# A nanobody against a bacterial YdhG-like domain

The nanobody covers a helical face and neighbouring loops of a bacterial YdhG-like domain-containing protein, a surface that mixes hydrophobic, polar and charged side chains.

Target sequence: MGKLAEIKTKETDASIEDFINSVASEQKQKDSFTLIQLMQKLTMDNPKIWGTSIIGFGKLRYKSPSSGREVDWFKIGFSPRKANLTIYLCGDVKAQASSLEKLGKHKTGGGCIYINKLSDIDIKVLEEMLTTALSTKQ

Starting nanobody: QLQLVESGGGLVQAGGSLRLSCTASGSVLIMGWFRQGPGKEREFVASINWKYGSAYYADSVKGRFTISRDNAKNTLYLQMNSLKSEDTAVYYCAAPPARRTSSGKNHWGKGTRVTVSS

A model of the two together, with the target as the first chain:
Amino acid sequence: MGKLAEIKTKETDASIEDFINSVASEQKQKDSFTLIQLMQKLTMDNPKIWGTSIIGFGKLRYKSPSSGREVDWFKIGFSPRKANLTIYLCGDVKAQASSLEKLGKHKTGGGCIYINKLSDIDIKVLEEMLTTALSTKQ
Amino acid sequence: QLQLVESGGGLVQAGGSLRLSCTASGSVLIMGWFRQGPGKEREFVASINWKYGSAYYADSVKGRFTISRDNAKNTLYLQMNSLKSEDTAVYYCAAPPARRTSSGKNHWGKGTRVTVSS
Repeated sequence: MGKLAEIKTKETDASIEDFINSVASEQKQKDSFTLIQLMQKLTMDNPKIWGTSIIGFGKLRYKSPSSGREVDWFKIGFSPRKANLTIYLCGDVKAQASSLEKLGKHKTGGGCIYINKLSDIDIKVLEEMLTTALSTKQ
Repeated sequence: QLQLVESGGGLVQAGGSLRLSCTASGSVLIMGWFRQGPGKEREFVASINWKYGSAYYADSVKGRFTISRDNAKNTLYLQMNSLKSEDTAVYYCAAPPARRTSSGKNHWGKGTRVTVSS
């Protein structure tokens, strides 16, 4: 049952304010507010806590290709983590290679972009990448 | 429930200025302005985070509009300078709810109309 952990991330009613205030780094708090402002602009949806640390925007039904099981998931989001800011495009990040080349300092993995801080990247490029990711969702 | 009340709209000549206000009835984290022009979809104008006061603007208004807040009065402002006919719209104050709602949408005010005459 090594795969059960992947289906446990759920939407919560946890306070966004309390969560952001618990983030120790002032730089990450400020960057989190900027990301909320950007992602609200792009989705017109509320921020919500998913799992313990993900601030997600929007809602969709994801159907697992392997099991056929449908779960709720967010369209885009981010997580202010100790080591980085994780940005969730929830799609094929590598398909946006030309934008990644213009983005600034980052790493990629799965449907995510990892950055140290927003000032390391061009936020307009990030906005374009998030817009593209949203355009492929139902 | 959070209530948002806009004021300050009106008729103004191109090149002129107008200041919008929005008072919130409760705690907010981020507030912003959106607008909907005749026959157009609603679009983002500006937002400000309540704790740090940092602002984020649409490209179409950057340099002409200034968003600000007064924490003591729980009031959001939008100073609109160098107004153009393209700025004609109903302007809505918005804030995310403190709790998740079934709609997934911001709390909205009723709107205040801005008309820029040529």

Nothing was measured in a laboratory: all structures are predicted, and each effect is judged by a computed interface score. Numbering is sequential along each chain and follows no antibody scheme. Each variant is built on and compared with the incumbent, the best design so far.

## Variant 1

Q: What does P96A, in the binder's CDR3 loop, do?

A: Predicted binding is greatly reduced. Pro96 rests against target Gln40 and Pro47, whereas the alanine variant cannot be placed reliably. Alanine may be too small to fill this space.

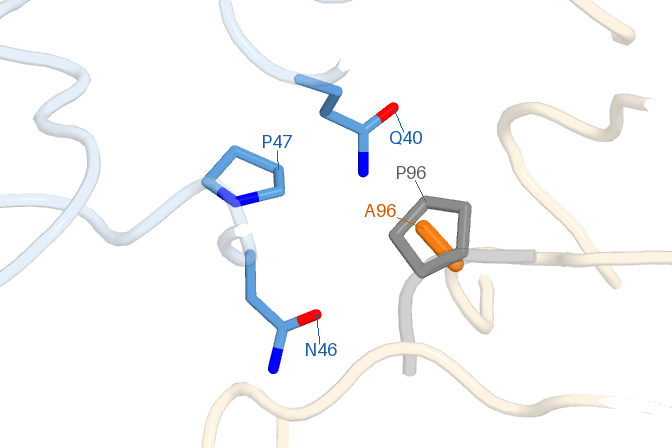
P96A laid onto the earlier pose, with the old side chain gray, the new one orange, and target Gln40, Asn46 and Pro47 blue. Here and below, any dashes link polar atoms that lie close in one sampled model; the discussion ignores those that don't recur across predictions.

## Variant 2

Q: How do Y52F in CDR2 and K105Y in CDR3 fare together?

A: Predicted binding is essentially unchanged, so the incumbent stays. Phe52 loses tyrosine's hydrogen bond to target Gln29 but still lies against Glu26, Lys30 and Phe33, suggesting that the ring matters more than the hydroxyl. Position 105 trades a backbone hydrogen bond to target Asn46 for a glancing contact.

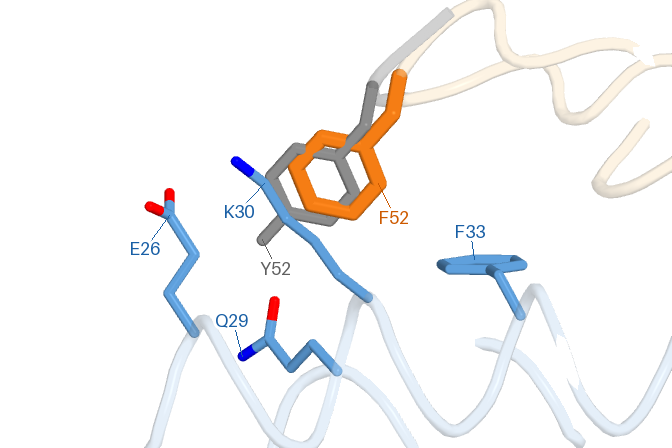
Y52F beside target Glu26, Gln29, Lys30 and Phe33.

## Variant 3

Q: What follows from N106L in CDR3?

A: The modelled interface improves, making this the incumbent. Asn106 hydrogen-bonds to target Gln40 and has a backbone hydrogen bond with Asn46; leucine instead settles against Met44. Covering this hydrophobic target residue plausibly outweighs polar bonds that must compete with water.

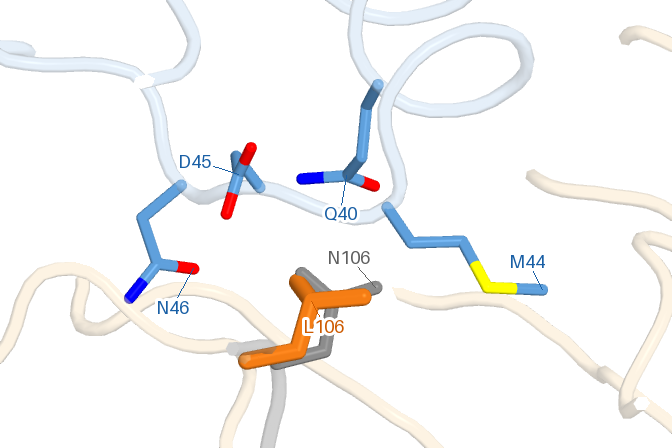
N106L beside target Gln40, Met44, Asp45 and Asn46.

## Variant 4

Q: What happens when CDR3 takes P96L and T101S?

A: The pair is predicted to strengthen binding and is carried forward. Leu96 keeps proline's contact with target Pro47 and adds Asn46, while position 101 retains its backbone hydrogen bond to target Lys48. Elsewhere, binder Trp108 gains contact with target Met44, and binder Lys51 leaves target Phe33. Leucine may fill the space better, but neither substitution is tested alone.

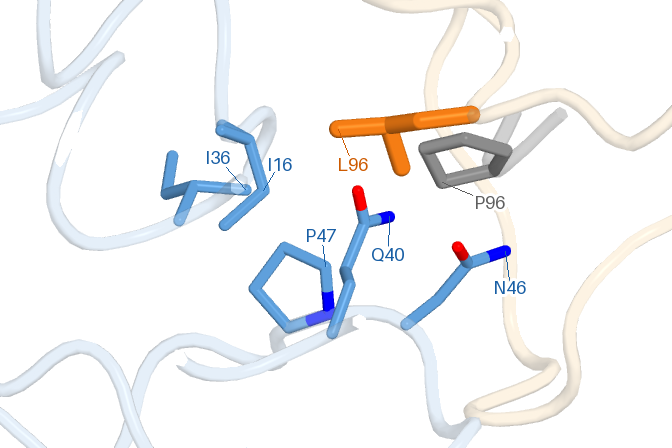
P96L among target Ile16, Ile36, Gln40, Asn46 and Pro47.

## Variant 5

Q: How does Y52H compare with the incumbent?

A: It is inferior by the score. Tyr52 hydrogen-bonds to target Gln29 and leans on Lys30 and Phe33, while histidine holds no consistent contact. Its smaller, more polar ring probably covers this patch poorly.

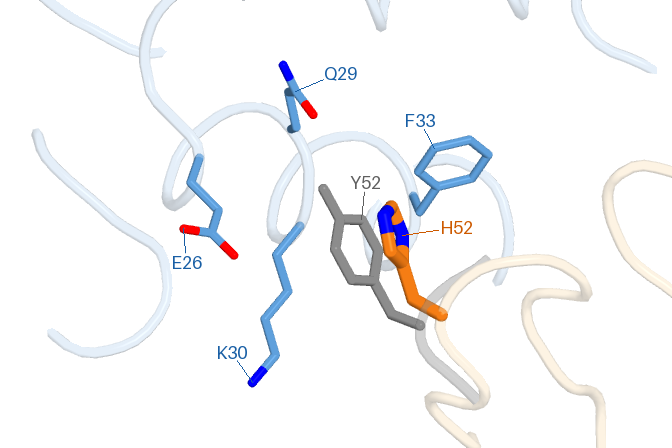
Y52H near target Glu26, Gln29, Lys30 and Phe33.

## Variant 6

Q: What is the effect of L96F with K105L?

A: Together they are predicted to destabilize the complex. Phe96 keeps target Asn46 and Pro47 and also reaches Ile16, and position 105 preserves its backbone hydrogen bond to Asn46. However, binder Ser101 loses its backbone bond to target Lys48. The bulky ring may shift the loop, although K105L could also be responsible.

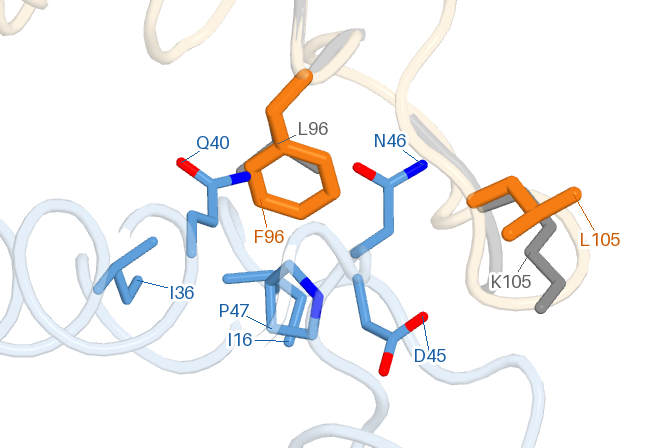
L96F and K105L with nearby target residues, including Ile16, Asn46 and Pro47.

## Variant 7

Q: What does Y56W, at the far end of CDR2, do?

A: The modelled interface deteriorates. Tyr56 contacts target Gln37, Leu38 and Lys41 and hydrogen-bonds to Glu127. Tryptophan loses that bond and lies against target Thr34, Leu38 and Ile123, while binder Leu106 shifts from target Asn46 to Gln40. The larger ring may fit awkwardly here.

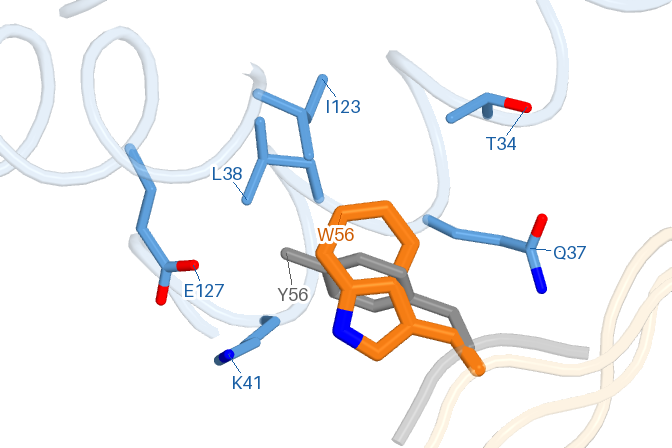
Y56W among target Thr34, Gln37, Leu38, Lys41, Ile123 and Glu127.

## Variant 8

Q: How does Y56N fare alongside S102V in CDR3?

A: Predicted binding is improved, and both substitutions join the incumbent. Asn56 gives up tyrosine's packing and hydrogen bond, only brushing target Gln37 and Lys41. Val102, like serine, grazes target Asp13 and Lys48, and binder Trp108 loses target Met44. These contacts do not explain the gain, and neither substitution can be credited alone.

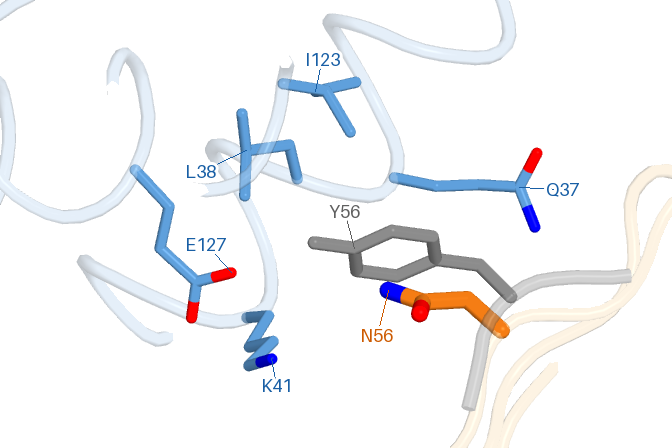
Y56N near target Gln37, Leu38, Lys41, Ile123 and Glu127.

## Variant 9

Q: What comes of L106T?

A: It is predicted to weaken binding. Leu106 spans target Met44, Asp45 and Asn46, whereas threonine offers only a hydrogen bond to Asn46. Among other shifts, binder Ala95 and Leu96 lose their contacts with Asn46, and binder Lys62 approaches the like-charged target Lys124. As with asparagine, a small polar group seems a poor replacement for hydrophobic packing here.

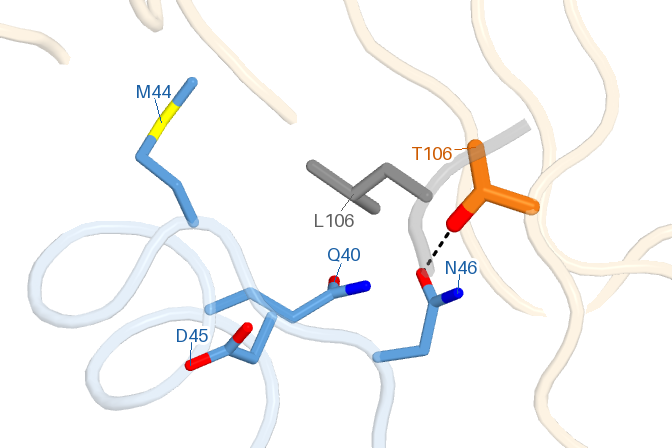
L106T beside target Gln40, Met44, Asp45 and Asn46.

## Variant 10

Q: What does S47A, at the start of CDR2, do?

A: The modelled interface deteriorates sharply. Ser47 hydrogen-bonds to target Gln37, and without its hydroxyl no dependable binding arrangement emerges. That bond may anchor the nanobody on the helix.

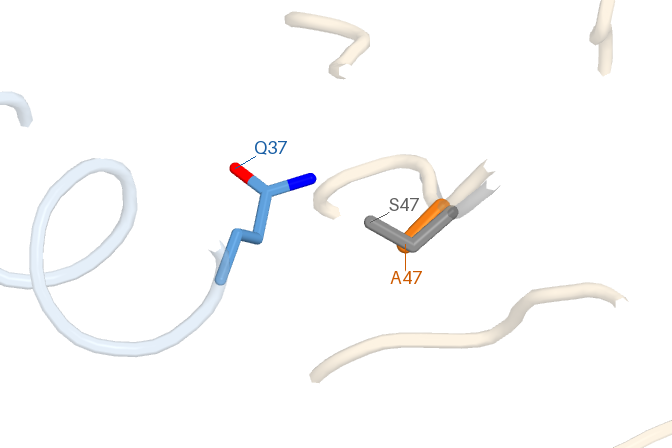
S47A laid onto the earlier pose beside target Gln37.

## Variant 11

Q: What results from Y52D combined with P97N in CDR3?

A: This variant is far inferior by the score, and its placement is uncertain. In the incumbent, Tyr52 covers target Lys30 and Phe33, while Pro97 skims target Asn46. Aspartate lacks an aromatic face and removing proline may loosen the loop, so either could contribute.

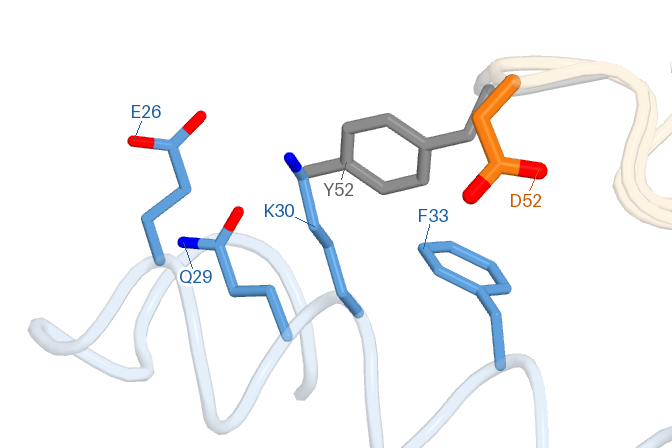
Y52D laid onto the earlier pose near target Glu26, Gln29, Lys30 and Phe33.

## Variant 12

Q: How does the design respond to L96E and H107Y in CDR3?

A: Predicted binding is severely reduced, and the nanobody docks differently. Leucine's packing against target Asn46 and Pro47 gives way to a faint contact between Glu96 and target Met44. His107 lightly touches target Asn46, whereas Tyr107 finds no lasting partner.

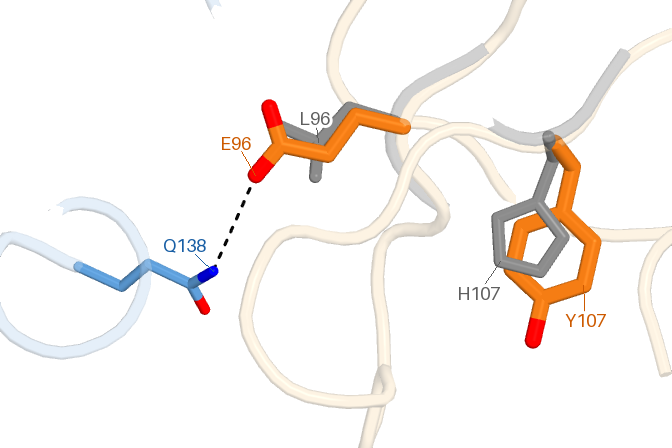
L96E and H107Y, with the old binder laid onto the new pose and target Gln138 drawn.

## Variant 13

Q: What does L96E do by itself?

A: It is predicted to destabilize the complex greatly. The pose again changes, with position 96 leaving target Asn46 and Pro47 and scarcely reaching Met44. L96E thus suffices for a large loss without H107Y, probably because burying a charge in leucine's place is costly.

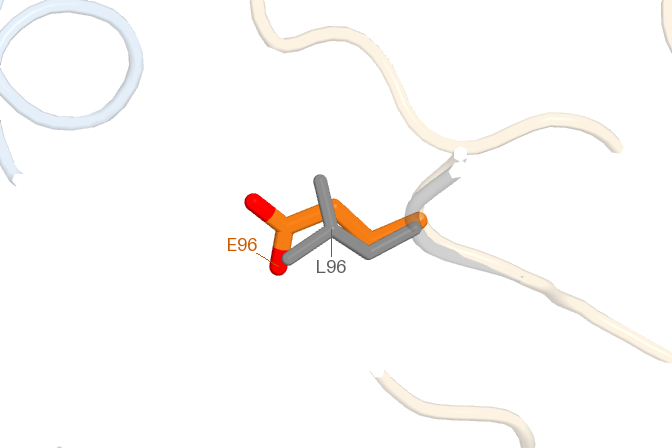
L96E, with the old binder laid onto the new pose and no target residue close enough to draw.

## Variant 14

Q: What happens with Y52R and V102I?

A: Predicted binding is strongly reduced. With no trustworthy pose, neither Tyr52's packing against target Lys30 and Phe33 nor Val102's marginal contacts have a clear counterpart. Arginine is the likelier cause, since it replaces a ring with positive charge near Lys30, but the pair leaves this unproven.

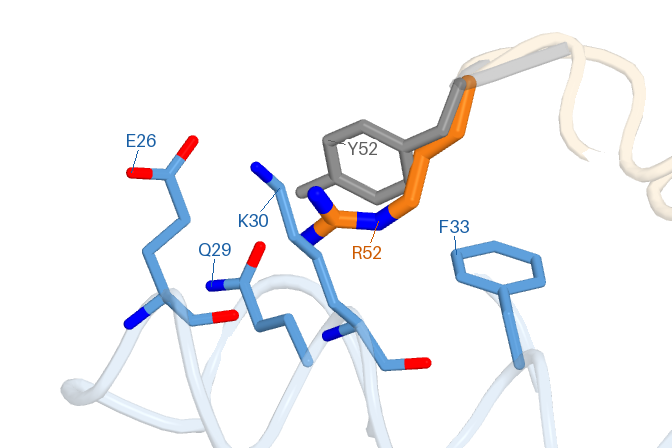
Y52R laid onto the earlier pose near target Glu26, Gln29, Lys30 and Phe33.

## Variant 15

Q: What do S54Y in CDR2 and V102K do together?

A: Predicted binding is about unchanged, and the incumbent stays. Tyr54 keeps serine's backbone hydrogen bond to target Gln37 and adds packing against Lys30. Lys102 forms a backbone hydrogen bond to target Lys48, which valine only grazes. Extra contacts need not improve a modelled interface.

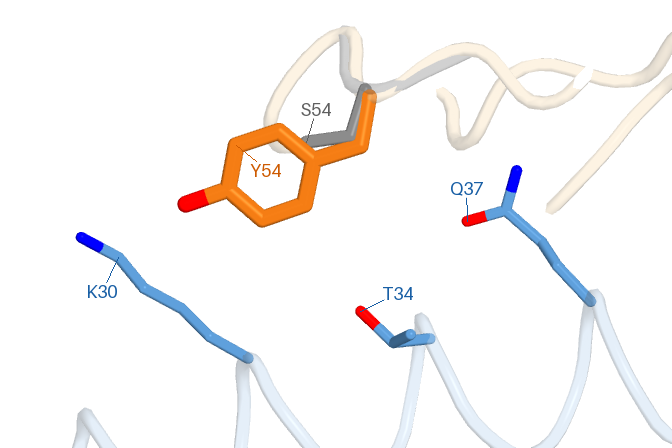
S54Y beside target Lys30, Thr34 and Gln37.

## What this target wants

The best design is variant 8, which carries Y56N, P96L, T101S, S102V and N106L and is far superior to the start by the score.

Final nanobody: QLQLVESGGGLVQAGGSLRLSCTASGSVLIMGWFRQGPGKEREFVASINWKYGSANYADSVKGRFTISRDNAKNTLYLQMNSLKSEDTAVYYCAALPARRSVSGKLHWGKGTRVTVSS

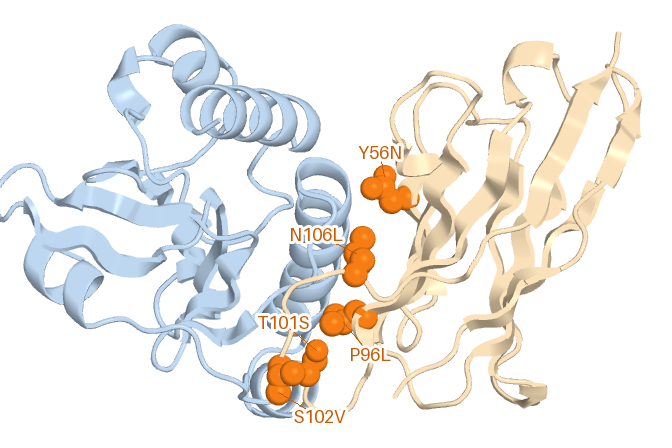
The whole final complex, with the target pale blue, the binder pale orange and side chains that differ from the start as orange spheres.

On the target's helices, the predictions favor a hydroxyl at binder position 47 for target Gln37, and tyrosine or phenylalanine at 52 against target Lys30 and Phe33. Binder Leu29, Ile30, Phe34 and Phe44 supply further hydrophobic packing, though none is varied.

Along the target loop from Met44 to Pro47, they favor medium-sized hydrophobic side chains: leucine at binder position 106 and, less certainly, at 96. Backbone hydrogen bonds from CDR3 to target Asn46 and Lys48 accompany this packing. Binder position 56 appears not to need a ring.

The predictions argue against alanine at 47, histidine at 52, tryptophan at 56, alanine or glutamate at 96, and small polar residues at 106. Charged residues at 52 and phenylalanine at 96 also look unfavorable, though that evidence comes only from paired substitutions.